# Nanobody variants against a Paenibacillus cyclophilin-like domain-containing protein

The target was a cyclophilin-like domain-containing protein from Paenibacillus, or possibly one domain of it.

Target sequence: MDRTLLTLIIDATGKKTDIELPNTIPLHELLEPMLKGLNEGMALTFQASNYRYYLSSDGSEWNSMDLQQSLEDVKAMDGSYLRIEQVNSFSTI

Starting nanobody, numbered sequentially along the chain: EVQLVESGGGVVQPGGSLRLSCAASGFILSDFIMYWYRQAAGIERELIAAISTSGNTNYVDSVKGRFTISRDNSENTMYLQMNSLRAEDTGLYYCARLVVRPTPPGYLRIQLSWGQGTLVTVSS

Here is the predicted structure of the unmutated complex.
Amino acid sequence: MDRTLLTLIIDATGKKTDIELPNTIPLHELLEPMLKGLNEGMALTFQASNYRYYLSSDGSEWNSMDLQQSLEDVKAMDGSYLRIEQVNSFSTI
Amino acid sequence: EVQLVESGGGVVQPGGSLRLSCAASGFILSDFIMYWYRQAAGIERELIAAISTSGNTNYVDSVKGRFTISRDNSENTMYLQMNSLRAEDTGLYYCARLVVRPTPPGYLRIQLSWGQGTLVTVSS
Repeated sequence: MDRTLLTLIIDATGKKTDIELPNTIPLHELLEPMLKGLNEGMALTFQASNYRYYLSSDGSEWNSMDLQQSLEDVKAMDGSYLRIEQVNSFSTI
Repeated sequence: EVQLVESGGGVVQPGGSLRLSCAASGFILSDFIMYWYRQAAGIERELIAAISTSGNTNYVDSVKGRFTISRDNSENTMYLQMNSLRAEDTGLYYCARLVVRPTPPGYLRIQLSWGQGTLVTVSS
């Protein structure tokens, strides 16, 4: 399929959101739409470079992602977890 | 009604040039991140170029320096200028729009919306 269903976890706020993403686009292209589409807890900044991105199939073992890779490139399965960790925290919640 | 209609494909010799068009209707093209994809026979679609809402462009390495994505907001049309074409550029070329869909709370859906494609054949 051309989509992946994930649980998105925002480390700074602890929020979890179910998310459907196209799996052929490199992650760096999805970050701004994803941040803008999230709830008000992320409304203060939309700069993708302020974050690191980790993927886990089971929520316990995390692998950092190269932002030039797509979800298809890393073979992410439906039900995987995508965690966003703030790197350069200024006003992110 | 939202539509993306690609045109400008055809048969060209190696080293030649083509300009593809993606005419948008039912939305303002510059409000969305737009993409060109291509698909060779027996291969999944591959992203080749993107243009952001602010006009910033990105390309995959295999087309950098040869292909140029652009848009004309007065015509609501995106273009792909393809120069120095190679046999491996043969394929069906799609434009696509990145869309955030309305969903119930607690769910976020981001997806690509596609045109029908235009065929480019580079033959020696």

All structures were computed, and every statement about binding rests on a predicted interface, not on a measurement.

## The CDR3 strand and neighbouring CDR1

Trial 1 made three replacements in the nanobody's CDR3: Y to K at position 107, I to M at position 110 and Q to E at position 111. Predicted binding was far weaker than for the starting design, which remained the baseline. Binder Y107 had hydrogen-bonded to target E20, and binder I110 had rested against target L21, P22, P33 and M34, while binder Q111 was peripheral. The variant could not be placed reliably, and no single replacement could be blamed.

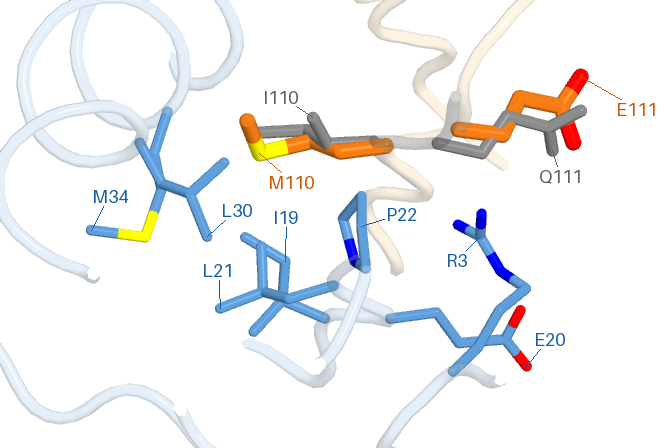
Binder I to M at position 110 and Q to E at position 111, with old side chains gray, new ones orange and target residues including E20, P22 and M34 blue. In every panel, a dashed line is a polar contact in that particular model; the text follows the consensus of the predictions, so the two can differ.

In trial 2, Y to H at position 35 in CDR1 left predicted binding about the same. The tyrosine had lain against target I25, whereas histidine hydrogen-bonded to target E29, perhaps an even trade of nonpolar for polar contact. It was not kept.

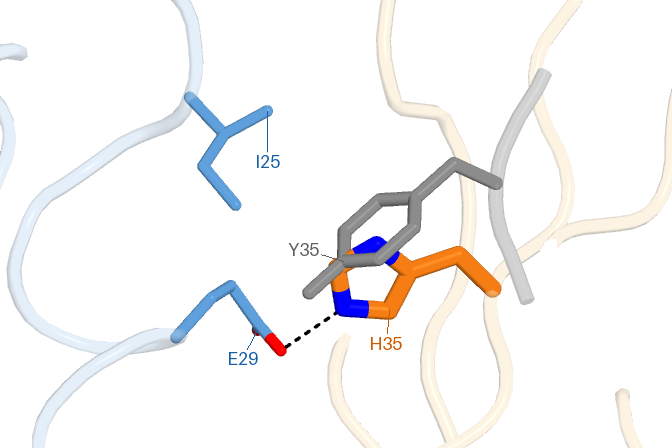
Y to H at position 35, beside target I25 and E29.

Trial 3 combined P to R at position 102 with L to F at position 112, both in CDR3. The pair was predicted to improve binding and became the baseline. Arginine grazed target G37, where proline had made no lasting contact. Phenylalanine kept leucine's contact with target I25 but lost P22. Elsewhere, binder F32, V100 and Y107 gained contacts with target E32, G37 and L5 respectively, while others lapsed, so the benefit may have come from a resettled interface.

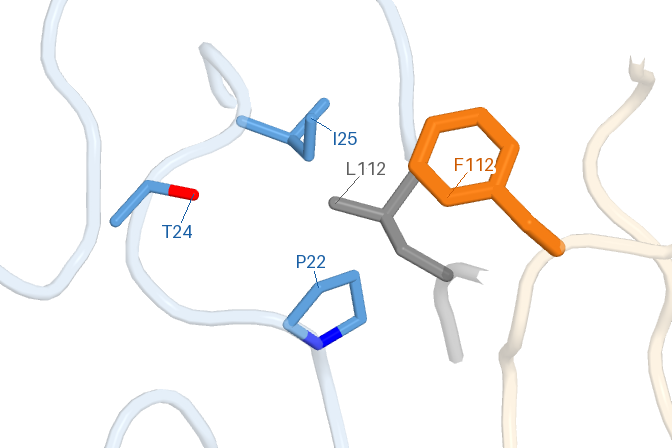
L to F at position 112, near target P22, T24 and I25.

Trial 4 introduced F to Y at position 32, V to P at position 100 and P to G at position 105. Predicted binding was stronger, and all three were carried forward. The CDR1 ring at position 32 moved from target E32 to K36. In CDR3, proline kept valine's contact with target G37 and added K36, possibly also stiffening the loop. Position 105 stayed clear of the target, and binder Y107 gained a hydrogen bond to target E20. The individual contributions were not separable.

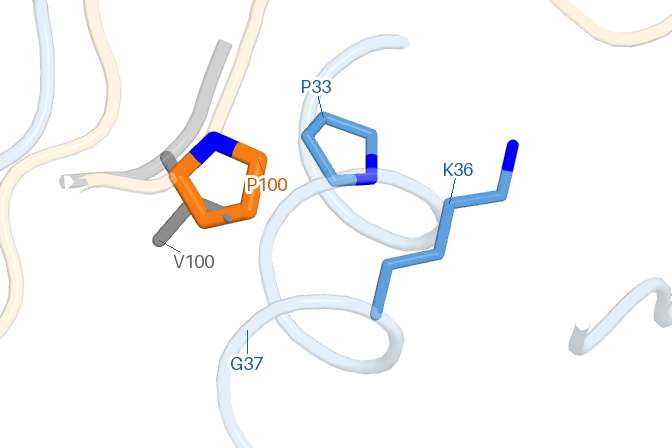
V to P at position 100, with target P33, K36 and G37.

## CDR3 between the target's strand and helix

Trial 5, P to E at position 100 with I to L at position 110, was predicted to impair binding severely. The proline had met the target helix at K36 and G37, and the isoleucine had sat among target I19, L21, P22, P33 and M34. No dependable complex emerged; either a flexible, charged residue at the helix or altered branching in that nonpolar cluster could have been responsible.

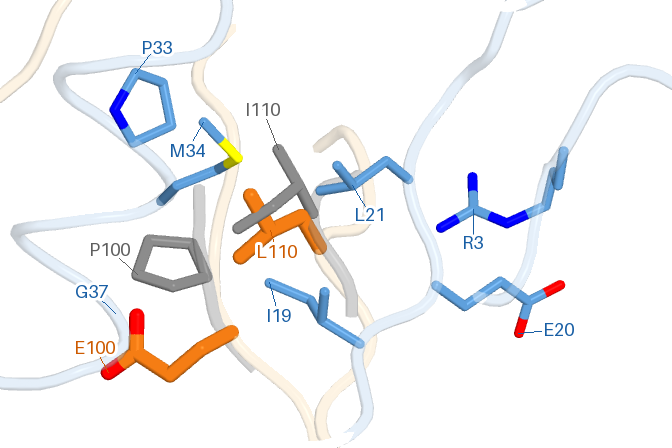
I to L at position 110 and P to E at position 100, near target L21, M34 and G37.

Trial 6 paired R to H at position 109 with I to Y at position 110, and predicted binding was again far weaker. The arginine had formed a salt bridge with target E20, which a shorter, mostly neutral histidine would struggle to keep. Tyrosine may also have been too large for the isoleucine's site, though the model was too uncertain to show this.

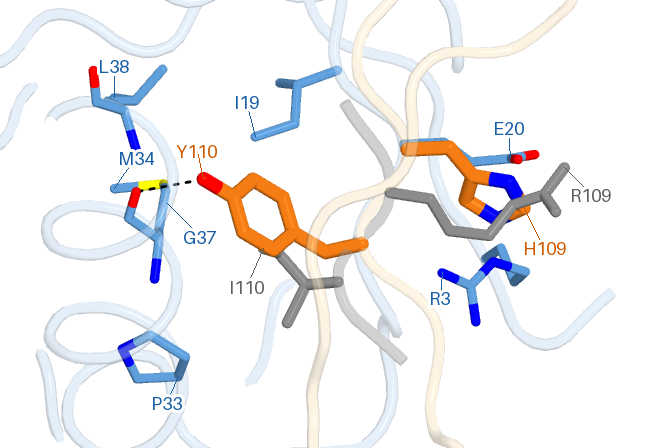
I to Y at position 110 and R to H at position 109, near target R3, E20 and M34.

Trial 7 made only one replacement, I to M at position 110. This alone was predicted to impair binding greatly, leaving no trustworthy placement. The isoleucine had paired its backbone with target E20 while its side chain bridged the target's strand and helix. Methionine is also nonpolar, but longer and unbranched, which suggested that shape mattered here. This replacement could have sufficed to explain trial 1.

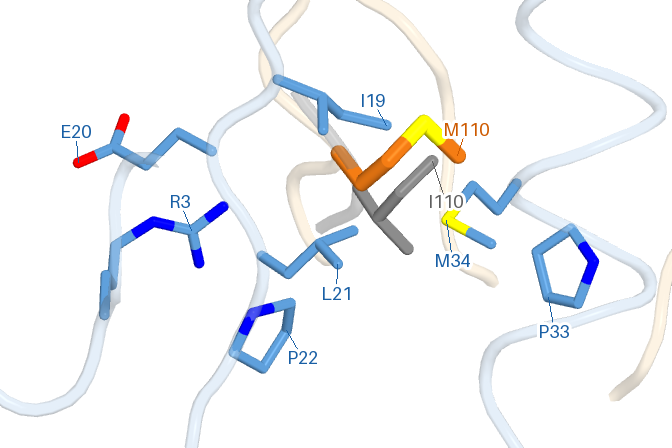
I to M at position 110, among target I19, L21, P22, P33 and M34.

In trial 8, Y to R at position 32, L to Y at position 108 and I to T at position 110 made predicted binding much weaker. Binder L108 had formed backbone hydrogen bonds with target D18 and E20 and nestled against I19, G37 and L38. With no reliable structure, each change was suspect: tyrosine added bulk, threonine brought a hydroxyl to a nonpolar site, and arginine put positive charge near target K36.

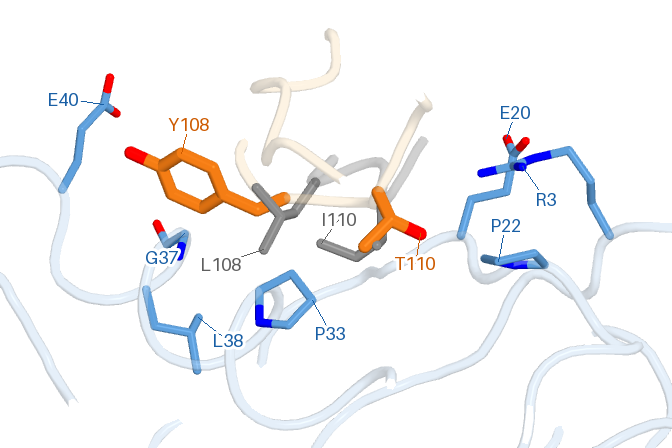
I to T at position 110 and L to Y at position 108, overlaid on the baseline pose near target E20, P33 and L38.

Trial 9 joined T to Y at position 53 in CDR2 with I to F at position 110. Predicted binding fell sharply, and the nanobody's placement became uncertain. The threonine had only brushed target E32, so crowding by a ring at binder position 110 seemed the likelier cause.

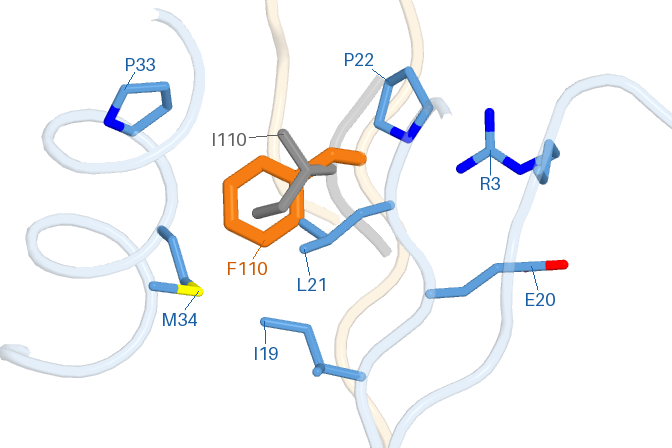
I to F at position 110, among target I19, L21, P33 and M34.

## CDR1 at the helix and CDR3 along the strand

Trial 10 changed Y to A at position 35 and R to A at position 102. Together they were predicted to impair binding heavily. In the baseline, binder Y35 hydrogen-bonded to target E29, while binder R102 only skimmed target T17 and G37. Alanine cannot supply that bond, a plausible reason, although no convincing complex was available to check.

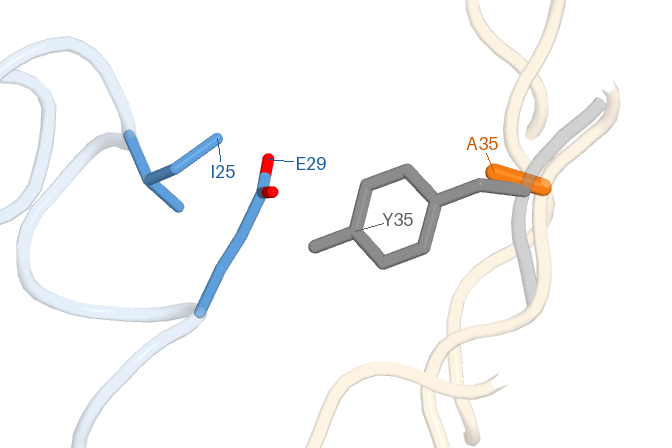
Y to A at position 35, overlaid on the baseline pose beside target I25 and E29.

Trial 11 brought I to F at position 33, Y to W at position 35 and R to L at position 102. Predicted binding was weaker. Phenylalanine kept the contact with target E29 and added H28, and tryptophan both hydrogen-bonded to target E29 and leaned on it. Leucine lost the arginine's faint contacts. Since the CDR1 contacts grew, they did not readily explain the decline.

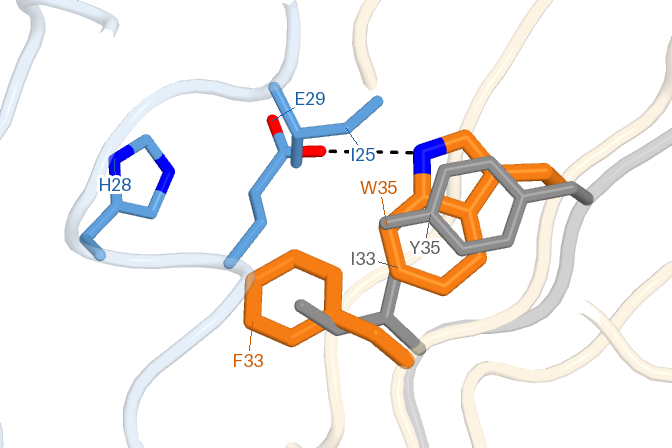
Y to W at position 35 and I to F at position 33, with target I25, H28 and E29.

With Y to N at position 35, Y to E at position 107 and F to L at position 112, trial 12 gave far weaker predicted binding and no credible arrangement. Binder Y107 had covered target L5, D18 and E20, so glutamate there probably faced repulsion from the acidic residues. Asparagine may have been too short to reach target E29. Leucine at position 112 had already been accommodated in the starting design.

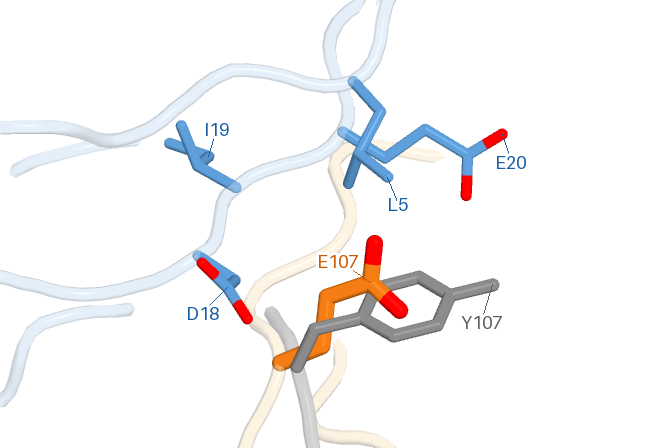
Y to E at position 107, near target L5, D18 and E20.

Trial 13 tested D to E at position 31 and I to V at position 110. Predicted binding was essentially unchanged, and the baseline stood. Either acid at position 31 merely grazed target E32 and K36. Valine lost target I19 but kept the backbone bonds and the contacts with target L21, P22, P33 and M34. Like isoleucine, it is both nonpolar and branched at the beta carbon, a combination that every other replacement there lacked and that probably suited the site.

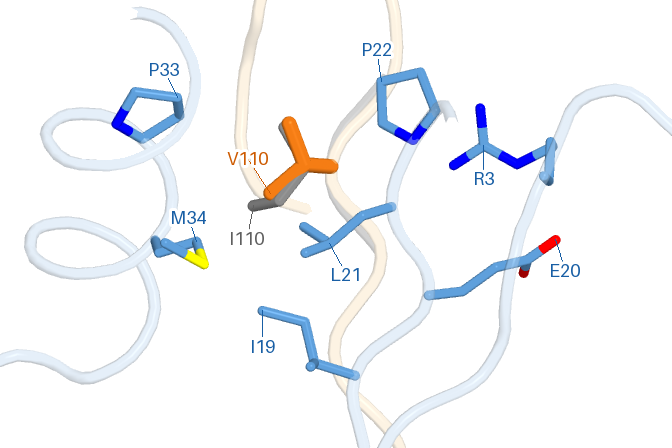
I to V at position 110, among target I19, L21, P22, P33 and M34.

## The helix face and the interface rim

Trial 14, D to T at position 31 with L to N at position 98, was predicted to impair binding severely. The aspartate had been marginal, whereas the CDR3 leucine had rested on target P33. A polar amide on that nonpolar surface was the more likely problem, but the variant's contacts could not be modelled with confidence.

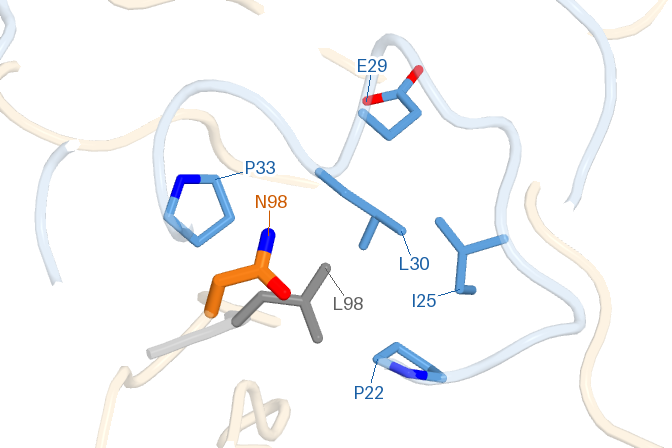
L to N at position 98, near target I25, L30 and P33.

In trial 15, Y to N at position 32 and Q to E at position 111 made little difference to predicted binding and were not kept. Asparagine gave up the tyrosine's contact with target K36, suggesting that it was dispensable. Glutamate, like glutamine, scarcely reached target R3.

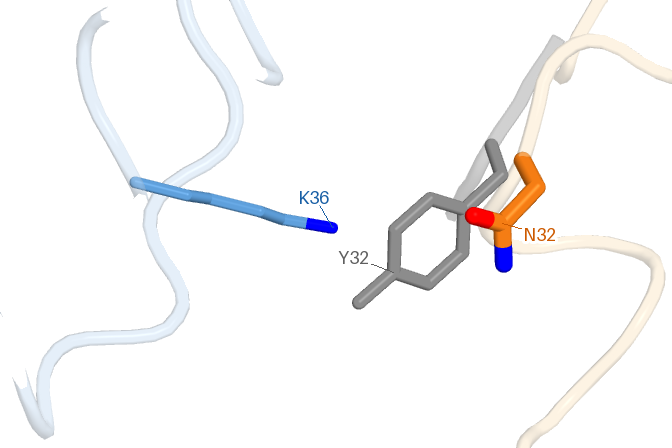
Y to N at position 32, beside target K36.

Trial 16 changed N to R at position 58 in CDR2. It was predicted to improve binding and entered the baseline. Asparagine had made no persistent contact, but arginine lay against target P26 and formed a salt bridge with target E29. As the only replacement, it earned the credit, probably because its length carried a positive charge to the acidic side chain.

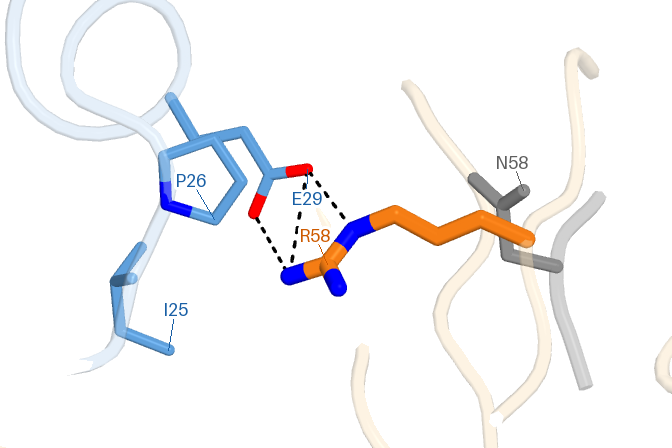
N to R at position 58, with target I25, P26 and E29.

Trial 17 combined D to K at position 31, R to I at position 109 and F to S at position 112. Predicted binding was weaker than for the new baseline. Isoleucine still touched target E20 but could not form the salt bridge, serine lost target I25, and lysine found no steady partner. Binder Y35 and L98 picked up target I25, and the like charge near target R3 was gone, but these apparently did not compensate.

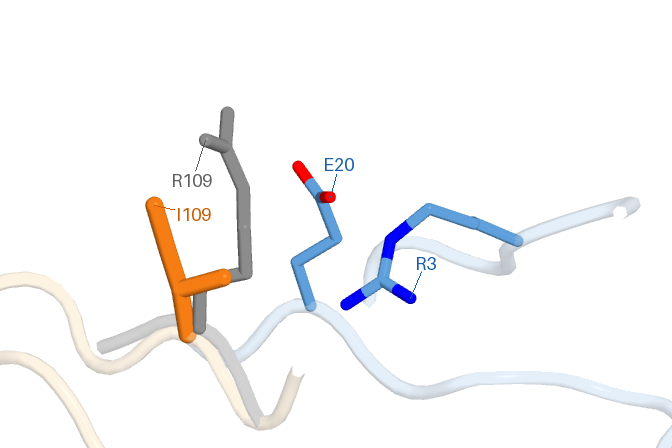
R to I at position 109, near target R3 and E20.

Trial 18 made T to S at position 53 and Q to E at position 111, and predicted binding stayed about level. Serine lost a glancing contact with target E32, while glutamate remained at the fringe of target R3 without forming a salt bridge. Neither was retained.

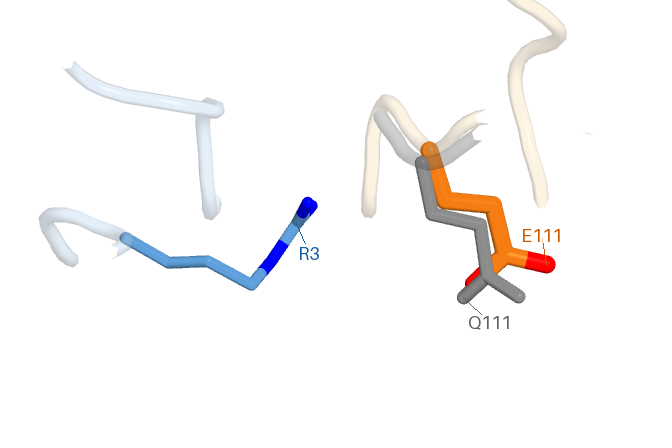
Q to E at position 111, beside target R3.

Trial 19 introduced I to V at position 33, L to Y at position 98 and Y to H at position 107. Predicted binding was similar, so the baseline held. Valine still met target E29, and histidine preserved the hydrogen bond to target E20. Tyrosine extended beyond target P33 to P22, I25 and L30, but binder I110 lost target P22 and binder F112 lost target I25. The larger ring seemed mainly to take over its neighbours' contacts.

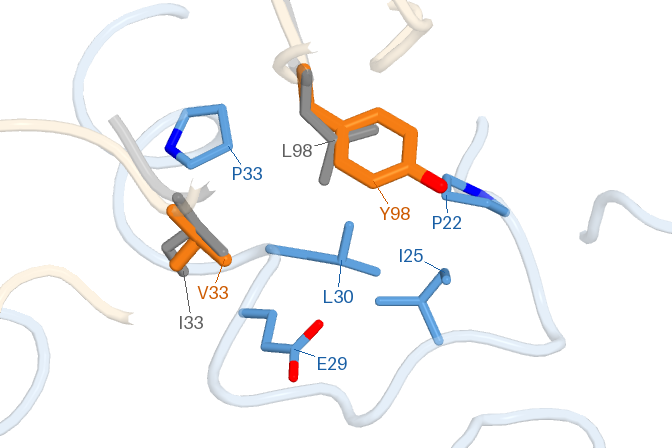
L to Y at position 98 and I to V at position 33, with target P22, I25, E29 and P33.

## The whole interface

The best design came from trial 16, with far stronger predicted binding than the start. It carried Y32, R58, P100, R102, G105 and F112 from trials 3, 4 and 16.

Final sequence: EVQLVESGGGVVQPGGSLRLSCAASGFILSDYIMYWYRQAAGIERELIAAISTSGNTRYVDSVKGRFTISRDNSENTMYLQMNSLRAEDTGLYYCARLVPRRTPGGYLRIQFSWGQGTLVTVSS

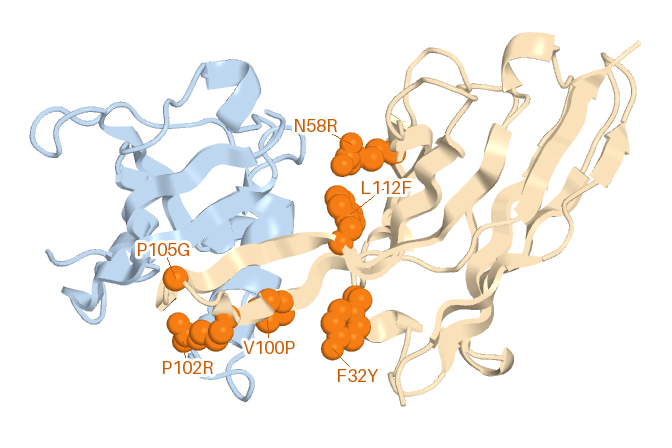
The final complex, with the target pale blue, the binder pale orange and side chains that differ from the start as orange spheres.

The predictions favored a CDR3 whose backbone paired with target D18 and E20 through binder L108 and I110, their nonpolar side chains lying between the target's strand and helix. Position 110 called for isoleucine or valine. Methionine alone was very costly there, as was every combination containing leucine, threonine or an aromatic ring. Near the target's acidic strand, the better designs had a hydrogen-bonding ring, tyrosine or histidine, at binder position 107 and arginine at 109.

Around target E29, the predictions favored arginine at binder position 58 and a polar ring such as tyrosine at 35. They also favored leucine or tyrosine at 98 and, on evidence from combined replacements, proline at 100, arginine at 102 and phenylalanine at 112. Binder positions 31, 32, 53 and 111 tolerated some variation. Although seen only alongside other changes, the choices to avoid were small side chains at 35, charged ones at 100 or 107, extra bulk at 108, and small polar ones at 98 or 112.